User: My target is L-2-amino-thiazoline-4-carboxylic acid hydrolase from the Terrabacteria group, possibly just one domain: MAIFKFYQIYRSIKEELGEDMVLKLFPEYPTLPDKMSSQEQAKLGKLITDRMDELLDKETISRVRHKHCCNVPKEHIVKIKELKGRCSSIDEILTEYSDFLSPGHVKRHENSLTFSFGWGKCVCGMFRKLENYEPVSETWCECCNGHVIKIFNMICEKNTSSKIIETVACGGKDCIFEVNI

The starting design is a 67-residue minibinder: SLAELREFISRMYDAAEEIRSAVMFSTSPEDKRIRAAVEAILDFLSRIDRRLIQRGRLERLRRRLGR

Here is the predicted structure of the unmutated complex.
């Protein structure tokens, strides 16, 4: 099983908080084995994020977990640019983007929207096939939350904020976010 | 220096991660093969980084001990 995701977690801690905090939050990084099972990775992920919850405030956690979160896929970048060139309003862009996302969707409210991946299972490769694992802290899913922010910053051409409403990895039925636009 | 090598590894990682992101959600068999190859590259780069950390730890220990 690929363990390269822990490199990004390590880098995020080091770059945002420094080496002393790496020793407190992720001392295991230099001696990780070349391969880990999905269960071992899930346990390590929970351990690191539980330490973050204990030692860091929410704002700092968001900074660290968003630092190297997933990039917007090129396919989505191309689609968003096409919609911006064709649509005459943000509402029209969001409607068209929601259709593109199937089974995911966007539901617009007055000053916010609800974004759902719609998979009914964890979108993170680590937890997607695991059926028996301890629910992880929302801190793990802040990577996905940062990804959602990247998408809607691009659509809205401004800094947006997002919060996790529900995720599968935390024990929910789907991955759902509320974005303030 | 070790710091320069680790910075180079981080740049290579970021470039490979861009490729992974482009194909991450595709169901095409060709893109799945590209994803698998790129993920192997990412694992290799992260392994090198961990070994550079361990090398740096040994060098600092030697300096403290006067070796």
């Amino acid at each position: 099983m690929a363990i390269f995701k822990f490199y990004q977690i390590y880098r995020s801690i080091k770059e945002e908080l420094g080496e002393d905090m790496v020793l407190k939050l992720f001392p295991e990084y230099p001696t990780l084995p070349d391969k880990m099972s999905s269960q071992e990775q899930a346990k390590l992920g929970k351990l690191i994020t539980d330490r973050m919850d204990e030692l860091l405030d929410k704002e700092t956690i968001s900074r660290v977990r968003h630092k190297h979160c997933c990039n917007v896929p090129k396919e989505h970048i191309v689609k968003i640019k096409e919609l911006k060139g064709r649509c005459s309003s943000i509402d029209e862009i969001l409607t068209e983007y929601s259709d593109f996302l199937s089974p995911g969707h966007v539901k617009r409210h007055e000053n916010s929207l609800t974004f759902s991946f719609g998979w009914g299972k964890c979108v993170c490769g680590m937890f997607r096939k695991l059926e028996n694992y301890e629910p992880v802290s929302e801190t793990w899913c802040e990577c996905c939350n940062g990804h959602v922010i990247k998408i809607f910053n691009m659509i809205c051409e401004k800094n947006t904020s997002s919060k996790i409403i529900e995720t599968v990895a935390c024990g929910g039925k789907d991955c759902i976010f509320e974005v303030n636009i | 220096s070790l710091a320069e090598l680790r910075e180079f590894i981080s740049r290579m990682y970021d470039a490979a991660e861009e490729i992974r992101s482009a194909v991450m959600f595709s169901t095409s068999p060709e893109d799945k093969r590209i994803r698998a190859a790129v993920e192997a590259i990412l694992d290799f780069l992260s392994r090198i980084d961990r070994r550079l950390i361990q090398r740096g730890r040994l060098e600092r220990l030697r300096r403290r001990l006067g070796r």

How does it sit?

Expert: All structures and outcomes here are computed predictions, not binding measurements. The binder's first helix lays Tyr13 against target Phe4, Tyr7 and Gln8. Its second runs from target Phe4 to the loop spanning Tyr29 to Asp34. Between the helices, binder Phe25 meets target Pro73 and Trp119. This design begins as the current lead.

User: Do the binder replacements Tyr13Trp + Arg47Glu + Asp49Lys weaken the interaction?

Expert: Yes, the predicted interaction is far weaker. No reliable pose emerges, so the new contacts are unknown. Trp13 may crowd the old tyrosine's site, Glu47 reverses a charge paired with target Asp34, and Lys49 replaces a hydrogen-bond partner of target Tyr29.

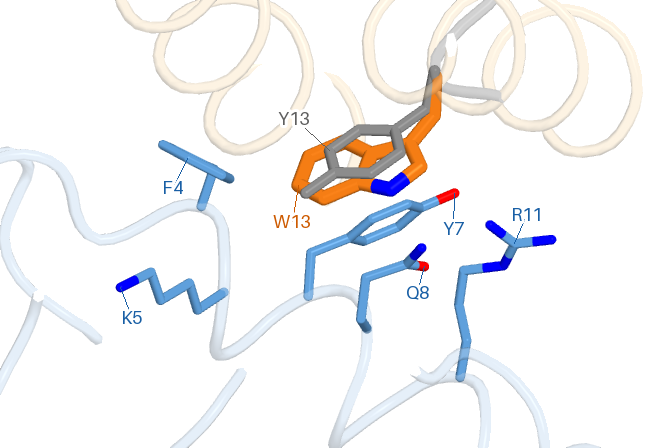
Tyr13Trp, overlaid on the earlier pose near target Phe4, Tyr7 and Gln8, with the old side chain gray, the new orange and target residues blue. Only one of the repeated predictions is pictured each time, with dashes for its possible hydrogen bonds; the text goes by what most predictions agree on, which may be fewer bonds.

User: Which binds more tightly, Glu39Gln + Asp43Thr or the current lead?

Expert: Neither, in the predictions. Gln39 still lies against target Phe4, while Thr43 trades hydrogen bonds to the target backbone for packing on Ile3. Neither negative charge seems essential.

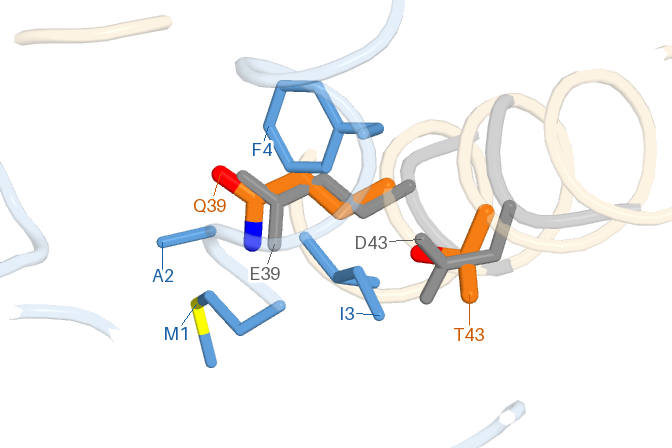
Glu39Gln + Asp43Thr beside target Ile3 and Phe4.

User: How does Gln54Pro + Leu58Arg change affinity?

Expert: Predicted affinity is about unchanged. Pro54 loses the hydrogen bond to target Pro30's backbone, and Arg58 only grazes that loop. A new salt bridge from binder Arg57 to target Glu19 may compensate.

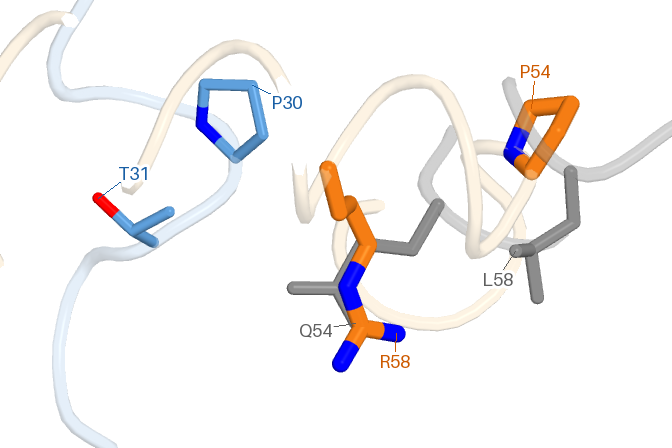
Gln54Pro + Leu58Arg near target Pro30 and Thr31.

User: Does Tyr13Asp + Arg20Tyr weaken the interaction?

Expert: No, it is essentially unaffected in the model. Asp13 gives up the ring's contacts with target Phe4 and Gln8 but pairs with Arg11, perhaps an even trade. Tyr20 still covers target Phe4, without placing a positive charge near Lys5.

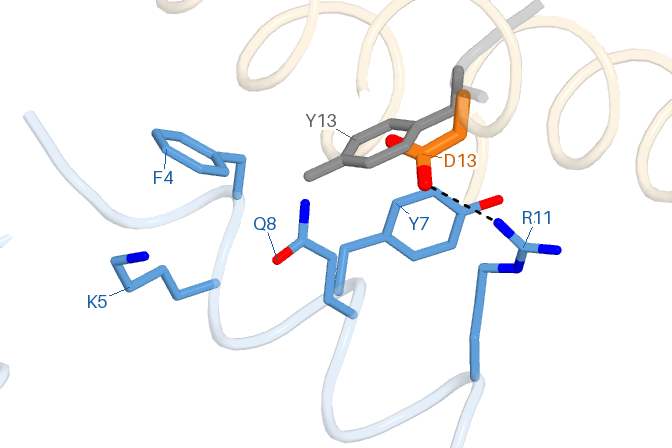
Tyr13Asp among target Phe4, Tyr7, Gln8 and Arg11.

User: Compare Glu17Asp + Asp43Asn with the current lead: which binds more tightly?

Expert: They look equivalent computationally. Position 17 stays peripheral. Asn43 keeps the hydrogen bond to target Phe4's backbone, loses the one to Ile3 and nestles against both residues.

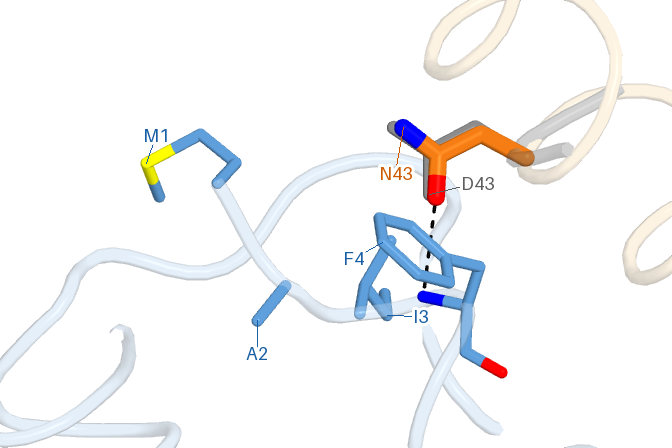
Asp43Asn beside target Ile3 and Phe4.

User: What does Ser10Ala + Tyr13Phe do to affinity?

Expert: It raises predicted affinity, making this the current lead. Phe13 keeps the packing against target Phe4, Tyr7 and Gln8, so tyrosine's hydrogen bond to the backbone appears dispensable. Ala10, like the serine, hardly reaches the target, though alanine generally favors a helix. The contacts alone don't explain the gain.

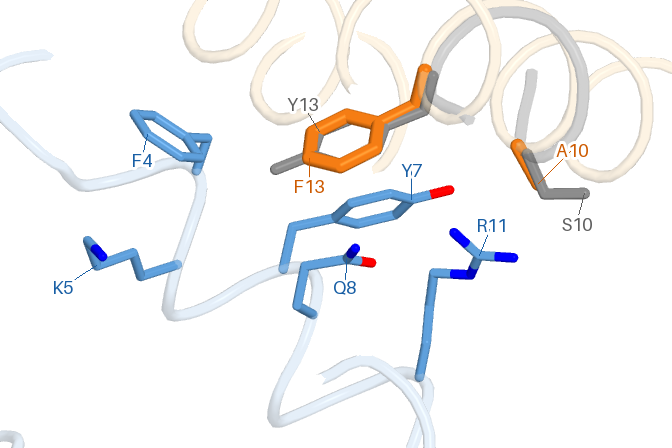
Ser10Ala + Tyr13Phe near target Phe4, Tyr7, Gln8 and Arg11.

User: Does Ala22Asp + Asp43Asn + Ile53Val weaken the interaction?

Expert: No, the modelled interaction tightens, and this becomes the current lead. Asp22 hydrogen-bonds to target Lys74's backbone. Asn43, whose amide can donate as well as accept, bonds to the target backbone at Met1 as well as Ile3 and Phe4. Val53 adds target Tyr10 to its Tyr29 and Pro30 contacts. Asn43 brought no gain in its earlier pairing, so credit stays with the set.

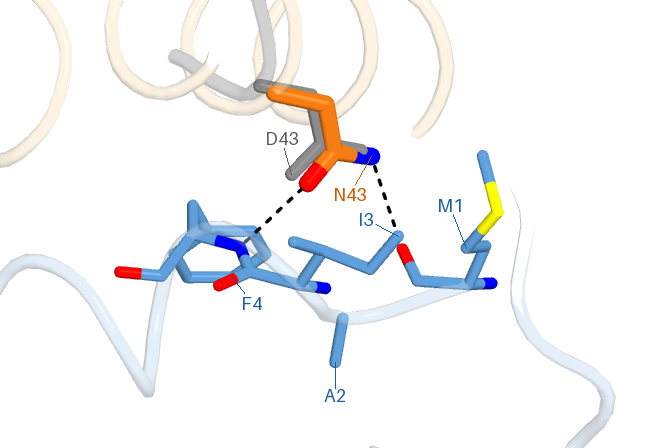
Asp43Asn against target Met1, Ile3 and Phe4.

User: Which holds more tightly, Phe25Arg + Asn43Gln + Arg57Leu or the current lead?

Expert: The lead is predicted to. Arg25 puts a charge against target Phe117 and Trp119 and loses Val123. The longer Gln43 misses the bond to target Met1, and Leu57's side chain cannot hydrogen-bond to target Pro27's backbone as arginine does.

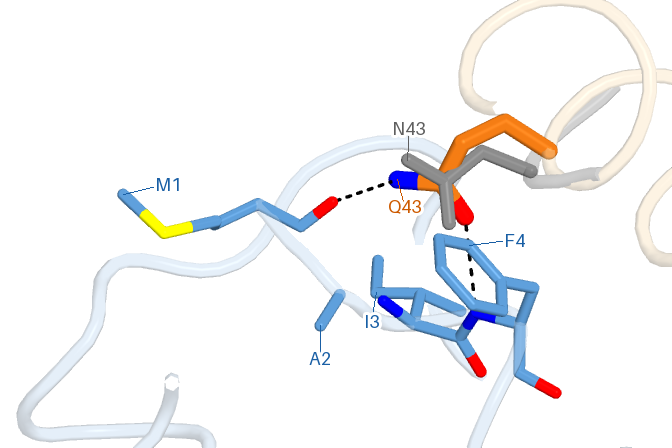
Asn43Gln near target Met1, Ile3 and Phe4.

User: How does Arg20Phe + Glu39Lys + Gln54Lys affect affinity?

Expert: It probably lowers it, the model suggests. Phe20 and Lys54 keep their target partners, Phe4 and Pro30, while Lys39 leaves Phe4 for Met1. Binder residues 21, 24 and 25 also shed contacts, which may be the cost.

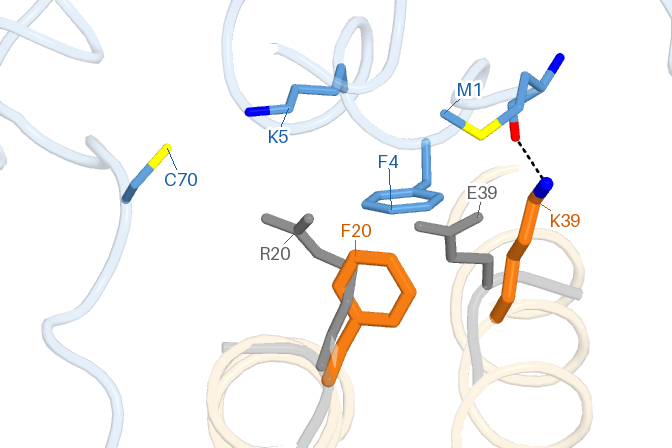
Arg20Phe + Glu39Lys near target Met1, Phe4, Lys5 and Cys70.

User: Does Arg20Ala + Leu42Met + Arg50Ser weaken the interaction?

Expert: Yes, according to the prediction. Met42 retains target Phe4, but Ala20 no longer reaches it. Ser50 bonds to target Tyr29's backbone yet gives up Pro30, Leu32 and the Asp34 salt bridge. Shorter side chains plausibly cover too little surface.

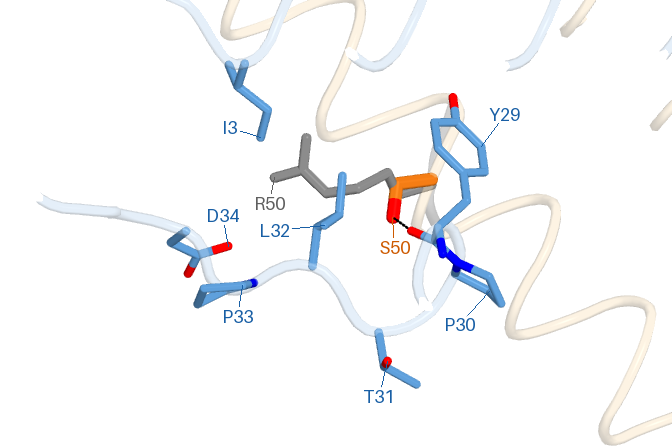
Arg50Ser beside the target loop from Tyr29 to Asp34.

User: Between Ser21Pro + Phe25Leu + Arg57Lys and the current lead, which binds more tightly?

Expert: The prediction favors the lead. Pro21 loses target Asn71 and may distort its own helix. Leu25 leaves the target's hydrophobic patch for Glu75 and His76, and Lys57 merely brushes target Pro30, without the Pro27 bond.

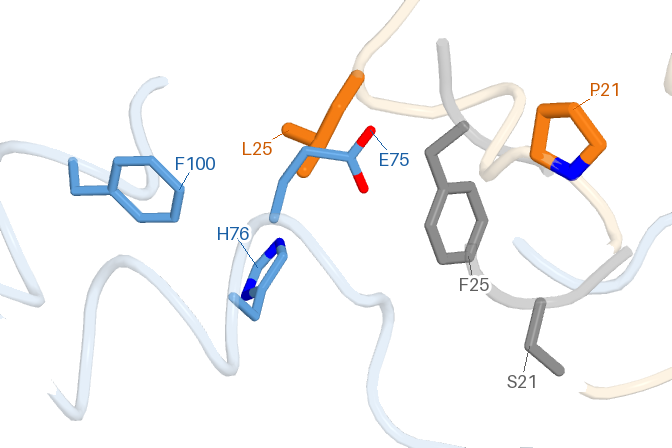
Ser21Pro + Phe25Leu near target Glu75, His76 and Phe100, with the old binder overlaid on the new pose.

User: How does Glu18Phe + Asn43Gln change affinity?

Expert: Expected affinity falls. Phe18 gains packing on target Asn71, but binder Ser21 loses it. Gln43 keeps only the Phe4 bond of asparagine's three to the target backbone, so it may be too long here.

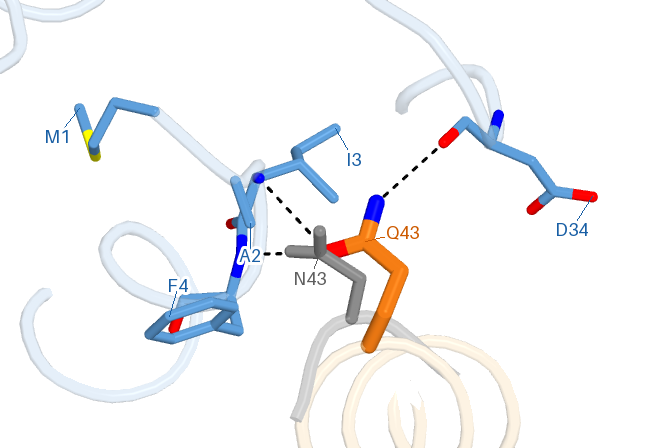
Asn43Gln beside target Met1, Ile3 and Phe4.

User: Does Glu18Ile + Asp49Lys weaken the interaction?

Expert: Yes, greatly, in the prediction. Ile18, like the glutamate, scarcely meets target Asn71. Lys49 hydrogen-bonds to target Tyr7 instead of Tyr29. Both steps containing Lys49 fare very poorly, which implicates that charge reversal without isolating it.

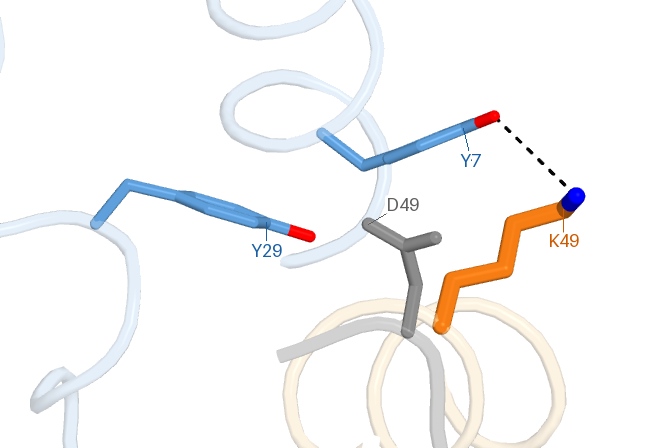
Asp49Lys beside target Tyr7 and Tyr29.

User: Which binds more tightly, Phe25Trp + Arg50Trp or the current lead?

Expert: Neither; they are modelled as about equal, so the lead stays. Trp25 keeps target Phe117 and Trp119, reaches more hydrophobic residues and hydrogen-bonds to His147. Trp50 still covers target Tyr29 and Leu32, but binder positions 47 and 50 both lose their salt bridges to Asp34, perhaps offsetting the added packing.

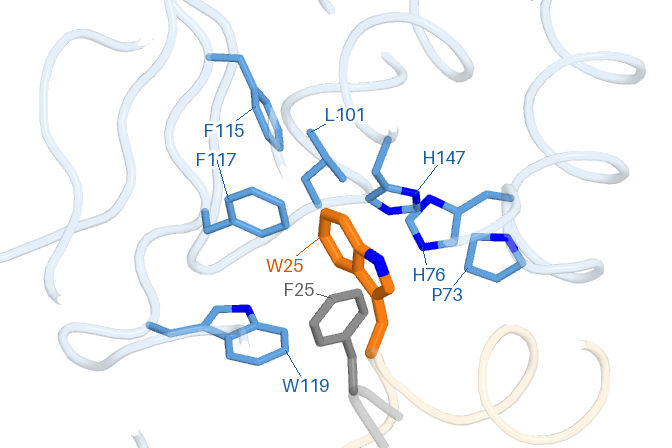
Phe25Trp among target Phe115, Phe117, Trp119 and His147.

User: What does Arg47Asp + Arg57Trp do to affinity?

Expert: It is predicted to drop. Asp47 turns a salt bridge with target Asp34 into likely repulsion, and Trp57 loses hold of target Pro27 and Pro30.

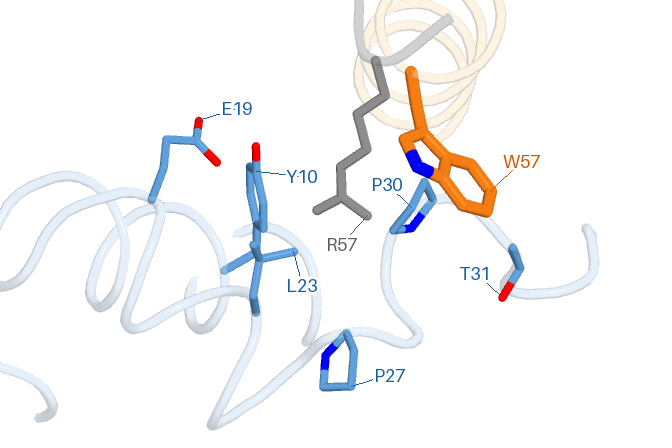
Arg57Trp near target Pro27 and Pro30.

User: Which design comes out best, and what does this target want?

Expert: The best carries Ser10Ala + Tyr13Phe + Ala22Asp + Asp43Asn + Ile53Val and is predicted to bind far better than the start, with a confidently modelled interface: SLAELREFIARMFDAAEEIRSDVMFSTSPEDKRIRAAVEAILNFLSRIDRRLVQRGRLERLRRRLGR

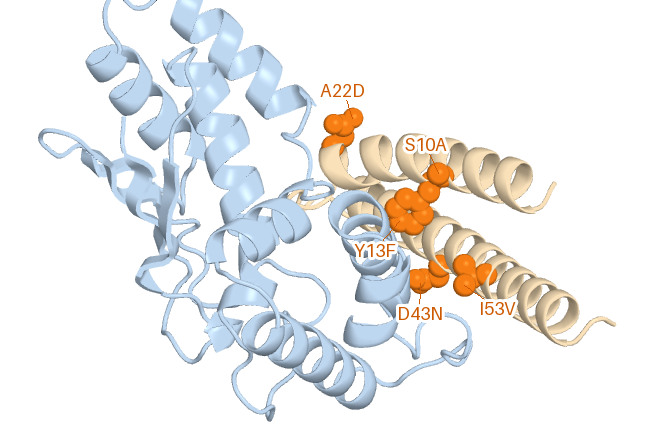
The final complex, target pale blue and binder pale orange, with side chains changed from the start as orange spheres.

Every step combines replacements, so single-position preferences are inferences. The predictions favor Phe13 against target Phe4 and Tyr7, Asn43 along the target's N-terminal backbone, Asp22 at target Lys74, and an aromatic residue at binder position 25 against target Phe117 and Trp119. Along the target's Pro27 to Asp34 loop, they favor Asp49 bonded to Tyr29, Arg47 paired with Asp34, a long or bulky residue at 50, compact hydrophobic Val53, and Arg57 reaching the backbone. They disfavor designs with an acid at binder position 47, glutamine at 43 or a substitute for Arg57, and especially those with lysine at 49.